# Fitting a nanobody to a DUF192 domain-containing protein

The surface this nanobody covers is a patchwork of helix, strands and loops on a DUF192 domain-containing protein from Rhodobacterales. It offers aromatic rings to lean against, backbone groups to hydrogen-bond with and a scattering of charges.

Target sequence: MSLKGDWGQADFSVEIADEPDERSLGLMNRPEMPQQAGMLFIYERPQSVSFWMRNTLIPLDMIFIDEDGQVQKVHENAVPLDETPIFGGADILAVLEINGGLASKLGIAEGTLVRHQDLPQDSAAWACE

Starting nanobody: QVQLQESGGGLVQAGGSLRLSCTTSGFTFSDYIISWFRQAPGEEREFVGAIRSSGGSTDYADSVKGRFTISRDNAKNTFYLQMNSLKTEDTAVYYCARSDYLNSRPLHLVWGQGTQVTVSS

Backbone model:
């Protein structure tokens, strides 16, 4: 999975959560995750998406992505085990979770373009070749 | 089907107080969370505070800690946002939202229609 913007480009090795049971589990109960790893949650259609840190042991950045592969919101450093709801947006197709603090270090922000083969390619701002 | 209705918005002077209400109905199988959010014109919707239906534990955004209090009426499925020491920057549409407590990373928030709070100087 690749991300690019005015800040540059970054690549992540992602696990895919595109089934309800996979999305429900997410990164729950993981004691760690490699710096280059992440989880890409994919929904069947754009929708209102919210998350929390229930049973989640590591700090995460949550990157909310629309159907065009454009980042709409970055929630940085979600706190482990915090059950405060995090609203991601109304027209979200996918969410990338990476280790907390990486989005700030890399400069990942709203308007960042993302590329992955499991995202819609016909409408993509940055399609796979 | 979960339903939410906010009430209690209006015009208030800075330094004043206002209490918002959120009444919820619909089937609940387990615990749930009532959250308050607010949205000023041209801004993103921001978290204000939350309360669990069981136990009554609360959490607040830093910008409102010590000024806002969330409480519940056990008999009426009604939750309150008590807003004290109001500032002009508290002017926004206030929304309540409900999520049922699930063993799941994604949450489904059900939103109320919102109530306008205007704080005049």
């Amino acid at each position: 999975m690749s991300l690019k913007g005015d800040w540059g480009q970054a690549d992540f090795s992602v696990e895919i959560a595109d089934e309800p049971d996979e999305r429900s589990l997410g990164l729950m109960n993981r004691p760690e995750m490699p710096q280059q790893a992440g989880m890409l949650f994919i929904y069947e259609r754009p929708q209102s998406v919210s998350f929390w840190m229930r049973n989640t042991l590591i700090p995460l950045d949550m990157i909310f992505i629309d159907e065009d592969g454009q980042v709409q919101k970055v929630h940085e450093n979600a706190v482990p085990l915090d059950e405060t709801p995090i609203f991601g947006g109304a027209d979200i197709l996918a969410v990338l979770e990476i280790n907390g603090g990486l989005a700030s270090k890399l400069g990942i922000a709203e308007g960042t373009l993302v590329r992955h083969q499991d995202l819609p390619q016909d409408s993509a701002a940055w399609a796979c070749e | 089907q979960v339903q939410l209705q906010e009430s209690g918005g209006g015009l208030v002077q800075a330094g004043g107080s206002l209490r918002l209400s959120c009444t919820t109905s619909g089937f609940t199988f387990s615990d749930y969370i009532i959250s308050w959010f607010r949205q000023a014109p041209g801004e993103e919707r921001e978290f204000v505070g939350a309360i669990r239906s069981s136990g009554g534990s609360t959490d607040y955004a830093d910008s409102v800690k010590g000024r806002f209090t969330i409480s519940r009426d056990n008999a009426k499925n009604t939750f309150y946002l008590q807003m004290n020491s109001l500032k002009t920057e508290d002017t926004a549409v206030y929304y309540c939202a409900r999520s049922d407590y699930l063993n799941s990373r994604p949450l489904h928030l059900v939103w109320g229609q919102g109530t306008q709070v205007t704080v005049s100087s």

Residues are numbered sequentially along each chain, not by an antibody scheme. The binder's third binding loop, CDR3, lies across the target's helix at Arg23 and Ser24 and the stretch from Ser50 to Thr56. CDR1 meets the target's Trp52, while CDR2 and the framework cover its Asp82 to Phe87 region.

Nothing here is measured: both the structures and the outcomes are computed predictions. Each round applies one or two swaps to the current lead, meaning the best design so far.

Round 1. How does the pair S104V and L107W compare with the starting design? Prediction: it probably performs far worse. In the original CDR3, Ser104 hydrogen-bonds to the target's Ser24 and Trp52. The binder's Leu107 pairs its backbone with target Ser50 and nestles against Phe51, Trp52 and Pro85. The variant cannot be placed reliably on the target. A lost hydroxyl or an oversized ring could be responsible, but this round cannot separate them.

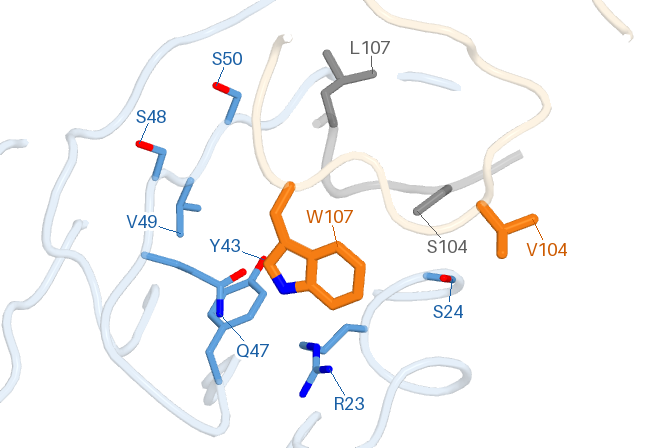
L107W and S104V laid onto the earlier design's pose near target Arg23, Ser24, Tyr43 and Ser50, with old side chains gray, new ones orange and target residues blue. Throughout, dashed lines are the polar contacts of just the one model drawn; the text goes by what most predictions agree on, which may be fewer bonds.

Round 2. True or false: S104Y changes binding very little? Prediction: false; modelled binding deteriorates sharply. The binder's small Ser104 sits against target Ser24 and hydrogen-bonds to it, whereas the tyrosine version finds no convincing position. Tyrosine also has a hydroxyl, but carries it beyond a ring that probably does not fit here.

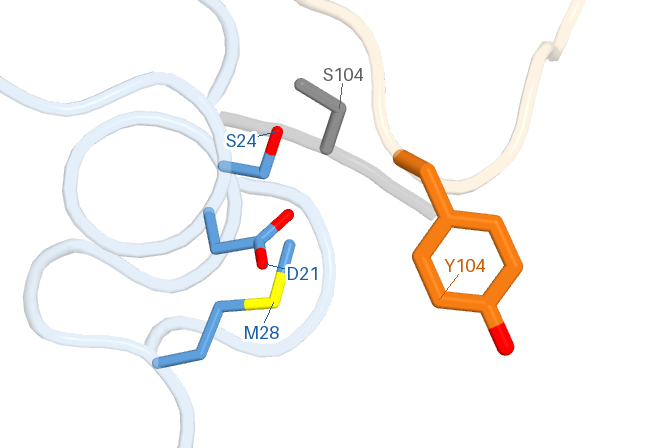
S104Y overlaid on the earlier pose, beside target Asp21, Ser24 and Met28.

Round 3. Would P106Q compromise the binder's hold? Prediction: yes, the hold is expected to weaken. Pro106 in CDR3 rests against the target's Arg23 and Phe51, and with glutamine the docking becomes uncertain. Proline restricts the backbone and supplies a compact, nonpolar surface, and a flexible polar chain may fail on both counts.

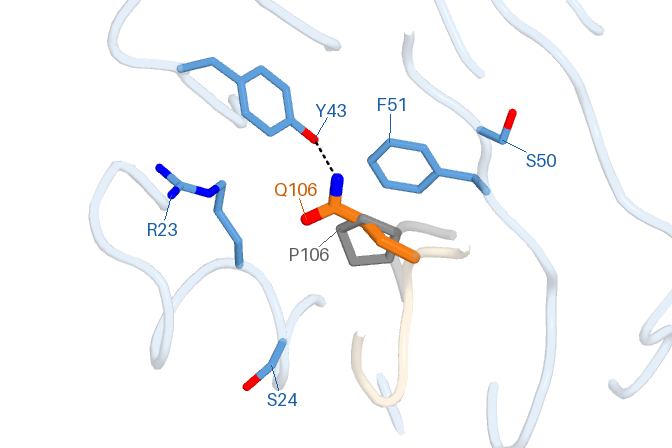
P106Q among target Arg23, Ser24, Tyr43, Ser50 and Phe51.

Round 4. Would you expect D59K to help the binder engage the target? Prediction: yes, it should help. Asp59 in CDR2 hydrogen-bonds to target Thr84, but puts a negative charge near the target's Asp82. Lysine instead forms a salt bridge with Asp82 and lies along Glu83 and Thr84. Turning repulsion into attraction at this acidic loop plausibly outweighs the lost hydrogen bond. The variant becomes the current lead.

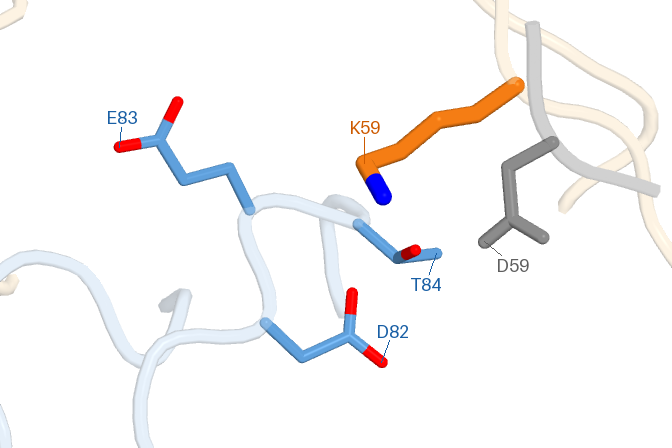
D59K beside target Asp82, Glu83 and Thr84.

Round 5. Do K59D and Y101R leave affinity intact? Prediction: no, computed affinity drops. Binder position 59 gives up its salt bridge and again faces target Asp82 with a like charge. In CDR3, Tyr101 has no lasting contact, and arginine only grazes target Ser24. Given round 4, the charge reversal is the likelier cause, and the current lead keeps its lysine.

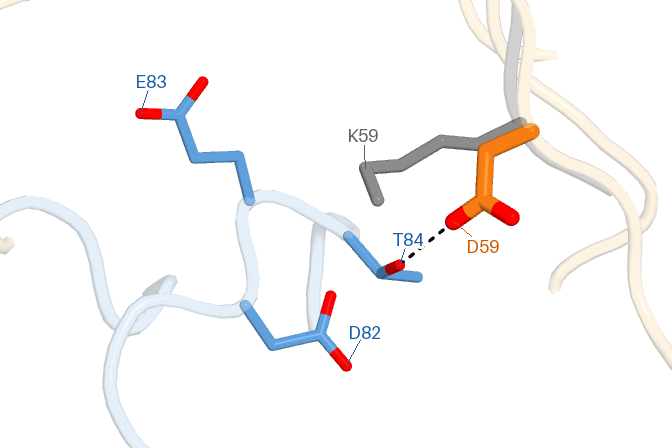
K59D beside target Asp82, Glu83 and Thr84.

Round 6. If the budget covers only variants that improve binding, does S35W with R105F qualify? Prediction: it doesn't; expected binding falls steeply. Arg105 in CDR3 forms a salt bridge with target Glu97, hydrogen-bonds to Ser24, Trp52 and Thr56, and presses against Met28 and Phe51. Ser35 in CDR1 merely brushes target Pro85. The variant has no dependable binding arrangement. Losing arginine's charge and side-chain hydrogen bonds looks costly, though neither swap is isolated here.

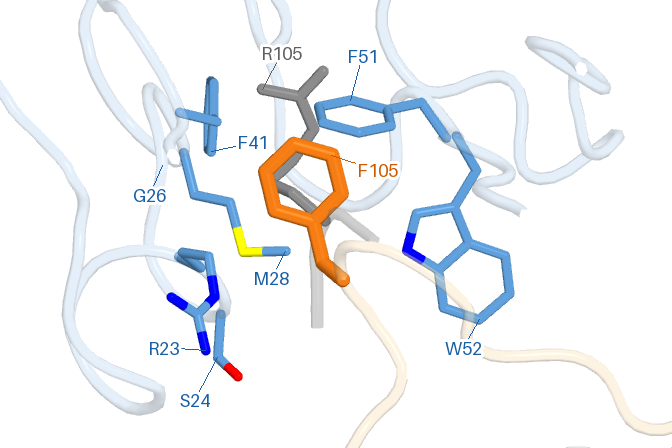
R105F with target Ser24, Met28, Phe41, Phe51 and Trp52.

Round 7. How does R52Q with L107M measure up to the current lead? Prediction: it probably falls far short. Arg52 in CDR2 makes a salt bridge with target Glu83, despite sitting near the target's positive Arg54. Glutamine cannot supply that charge, and methionine may fit less snugly than the binder's branched Leu107 against target Phe51, Trp52 and Pro85. With no trustworthy placement for the variant, either swap could be at fault.

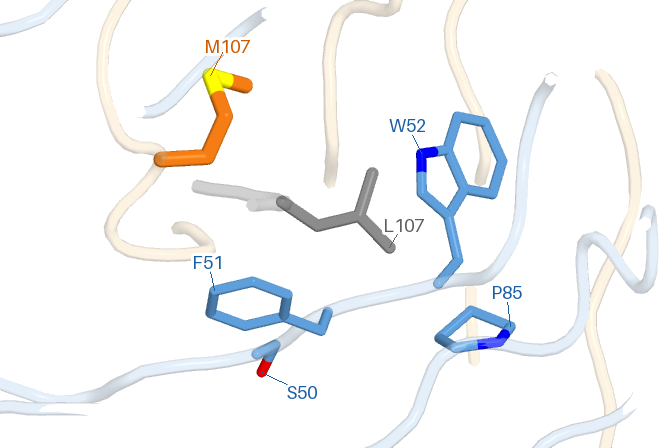
L107M superimposed on the earlier pose, with target Ser50, Phe51, Trp52 and Pro85.

Round 8. Is it true that P106W makes little difference to binding? Prediction: no, modelled binding is much poorer. The binder's proline fits against target Arg23 and Phe51, but tryptophan leaves the complex unresolved. Since polar glutamine and this large aromatic both lose, proline's compact shape or backbone constraint seems to be what matters.

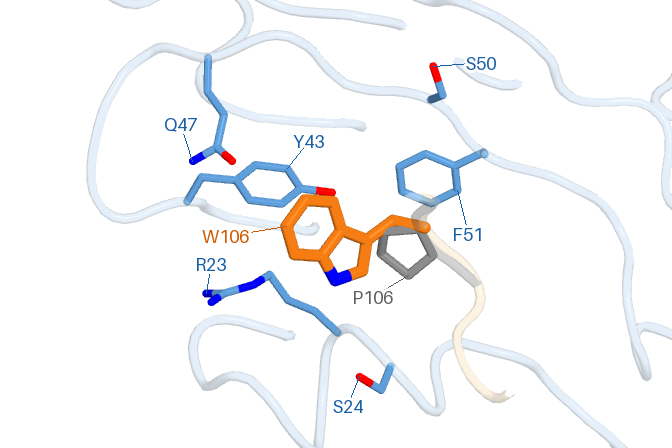
P106W near target Arg23, Tyr43, Gln47 and Phe51.

Round 9. Is R105Y likely to loosen the binder's grip? Prediction: yes, the computed grip weakens greatly. Tyrosine can hydrogen-bond, but lacks the positive charge with which binder Arg105 meets target Glu97, and no reliable docking emerges. Its rigid ring probably also struggles to follow arginine's path past target Met28 and Phe51.

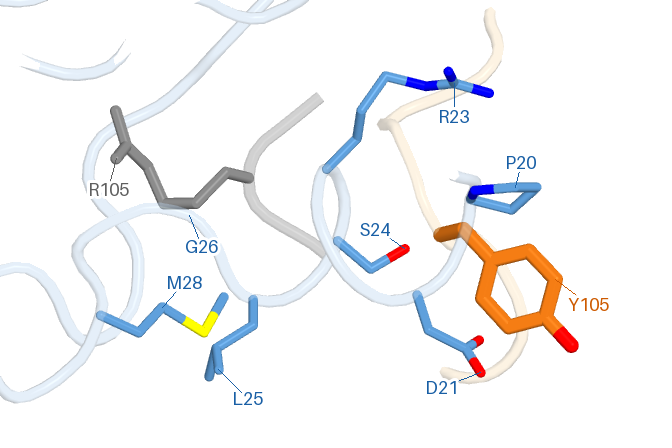
R105Y laid onto the earlier pose, near target Arg23, Ser24, Leu25 and Met28.

Round 10. Should R105M help the binder engage? Prediction: no, it should hinder engagement badly. Methionine resembles arginine's flexible stem, yet cannot reproduce its salt bridge to target Glu97 or readily replace its hydrogen bond to Thr56. The binder's position is again uncertain. Together with the aromatic replacements, this suggests that the site needs arginine's charged tip as well as its packing.

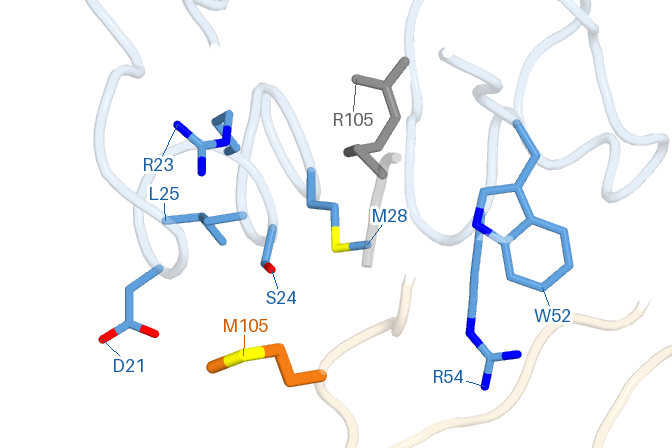
R105M overlaid on the earlier pose, with target Ser24, Met28, Trp52 and Arg54.

Round 11. Does affinity survive I33V and N103M unchanged? Prediction: no, predicted affinity declines. At CDR1 position 33, valine rests on target Trp52 just as isoleucine does. At CDR3 position 103, asparagine and methionine both skim target Ser24, Met28, Arg54 and Asn55. The contacts do not explain the loss, and neither swap is kept.

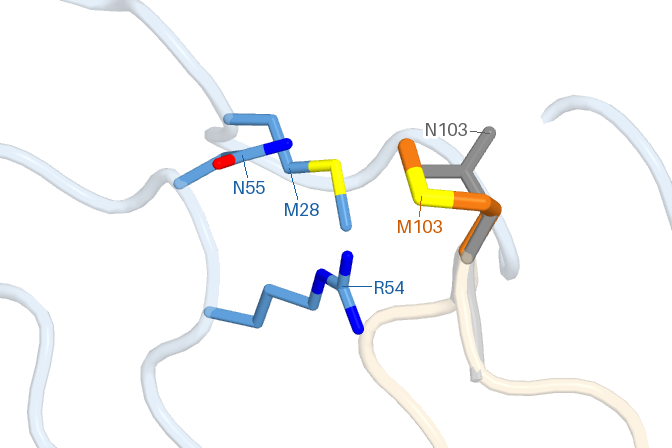
N103M near target Met28, Arg54 and Asn55.

Round 12. With room only for improvements, does I33L make the cut? Prediction: it does; computed binding goes up. The binder's Ile33 leans on target Trp52, while leucine makes only glancing contact with Trp52 and Pro85. Moving the side chain's branch point might ease the local fit, but the contacts give no clear reason for the gain. I33L joins D59K in the current lead.

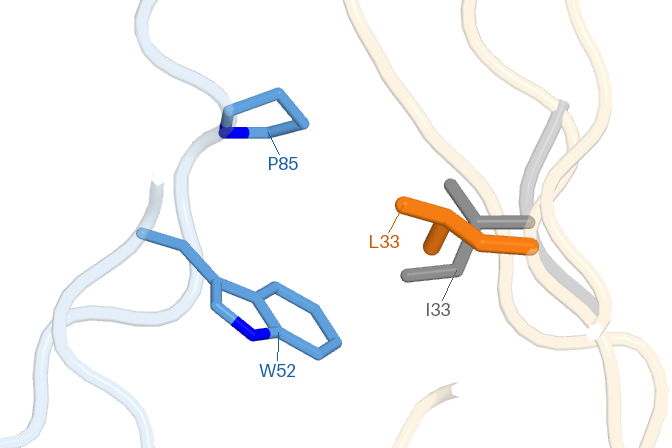
I33L beside target Trp52 and Pro85.

Round 13. How does G55S with Y101D fare against the current lead? Prediction: it probably comes out ahead. Neither position 55 in CDR2 nor position 101 in CDR3 keeps steady contact with the target, before or after. The gain is therefore unexplained by contacts and cannot be assigned to either swap. Both are carried forward.

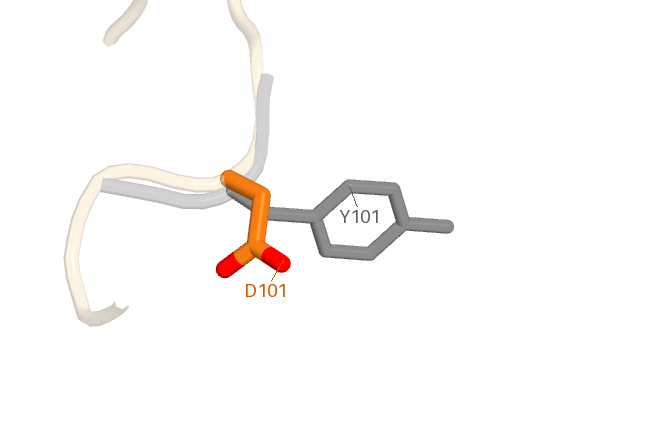
Y101D, with no target residue close enough to be drawn.

Round 14. True or false: S35W alone hardly alters binding? Prediction: false; modelled binding worsens. The binder's Ser35 scarcely reaches target Pro85, whereas tryptophan settles against both Trp52 and Pro85. Binder Leu109 also gains contact with target Phe87. However, framework Arg45 loses contact with that ring, and framework Glu44 no longer rests on target Lys73 or sits near the like-charged Glu110. The added bulk may shift the binder, trading framework packing for local contact.

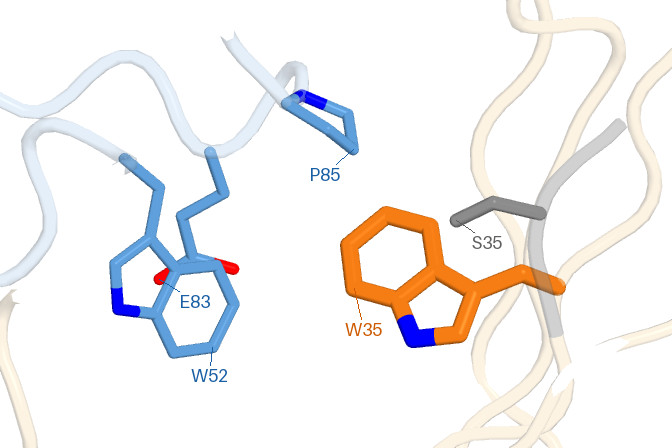
S35W with target Trp52, Glu83 and Pro85.

Round 15. Would K59V compromise the hold on the target? Prediction: yes, a weaker hold is expected. The binder's Lys59 bridges to target Asp82 and lies against Thr84, while valine only brushes Glu83 and Thr84. Framework Phe37 also loses its packing with target Pro85. Avoiding a negative charge is apparently only part of lysine's advantage, with its reach and positive charge likely contributing too.

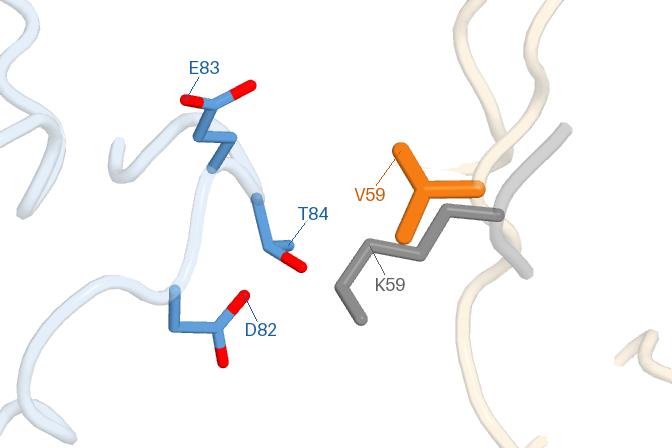
K59V beside target Asp82, Glu83 and Thr84.

The best design overall is the lead from round 13, carrying I33L, G55S, D59K and Y101D. It ranks far above the start, with a confidently predicted interface.

Final nanobody: QVQLQESGGGLVQAGGSLRLSCTTSGFTFSDYLISWFRQAPGEEREFVGAIRSSSGSTKYADSVKGRFTISRDNAKNTFYLQMNSLKTEDTAVYYCARSDDLNSRPLHLVWGQGTQVTVSS

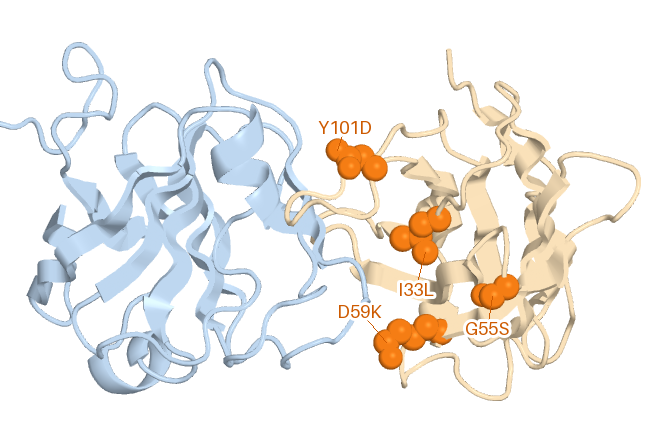
The final complex, with the target pale blue, the binder pale orange and side chains that differ from the start as orange spheres.

So what does this target want? The predictions favor keeping the binder's CDR3 core: a small serine at 104 beside target Ser24, proline at 106 against target Arg23 and Phe51, and arginine at 105 reaching target Glu97. Binder Leu107 also looks worth preserving, as does Arg52 opposite target Glu83, although both are changed only in paired swaps.

Around that core, the predictions favor a long, positive side chain at binder position 59, facing target Asp82, along with leucine at 33 and a small residue at 35. The binder's Ser55 and Asp101 are favored as a pair, while its framework aromatics Phe37, Phe47 and Trp111 cover the target's Thr84, Pro85 and Phe87. On the binder, the changes to avoid are bulky rings at 35, 104 or 106, an uncharged residue at 105, and an acidic or short nonpolar side chain at 59.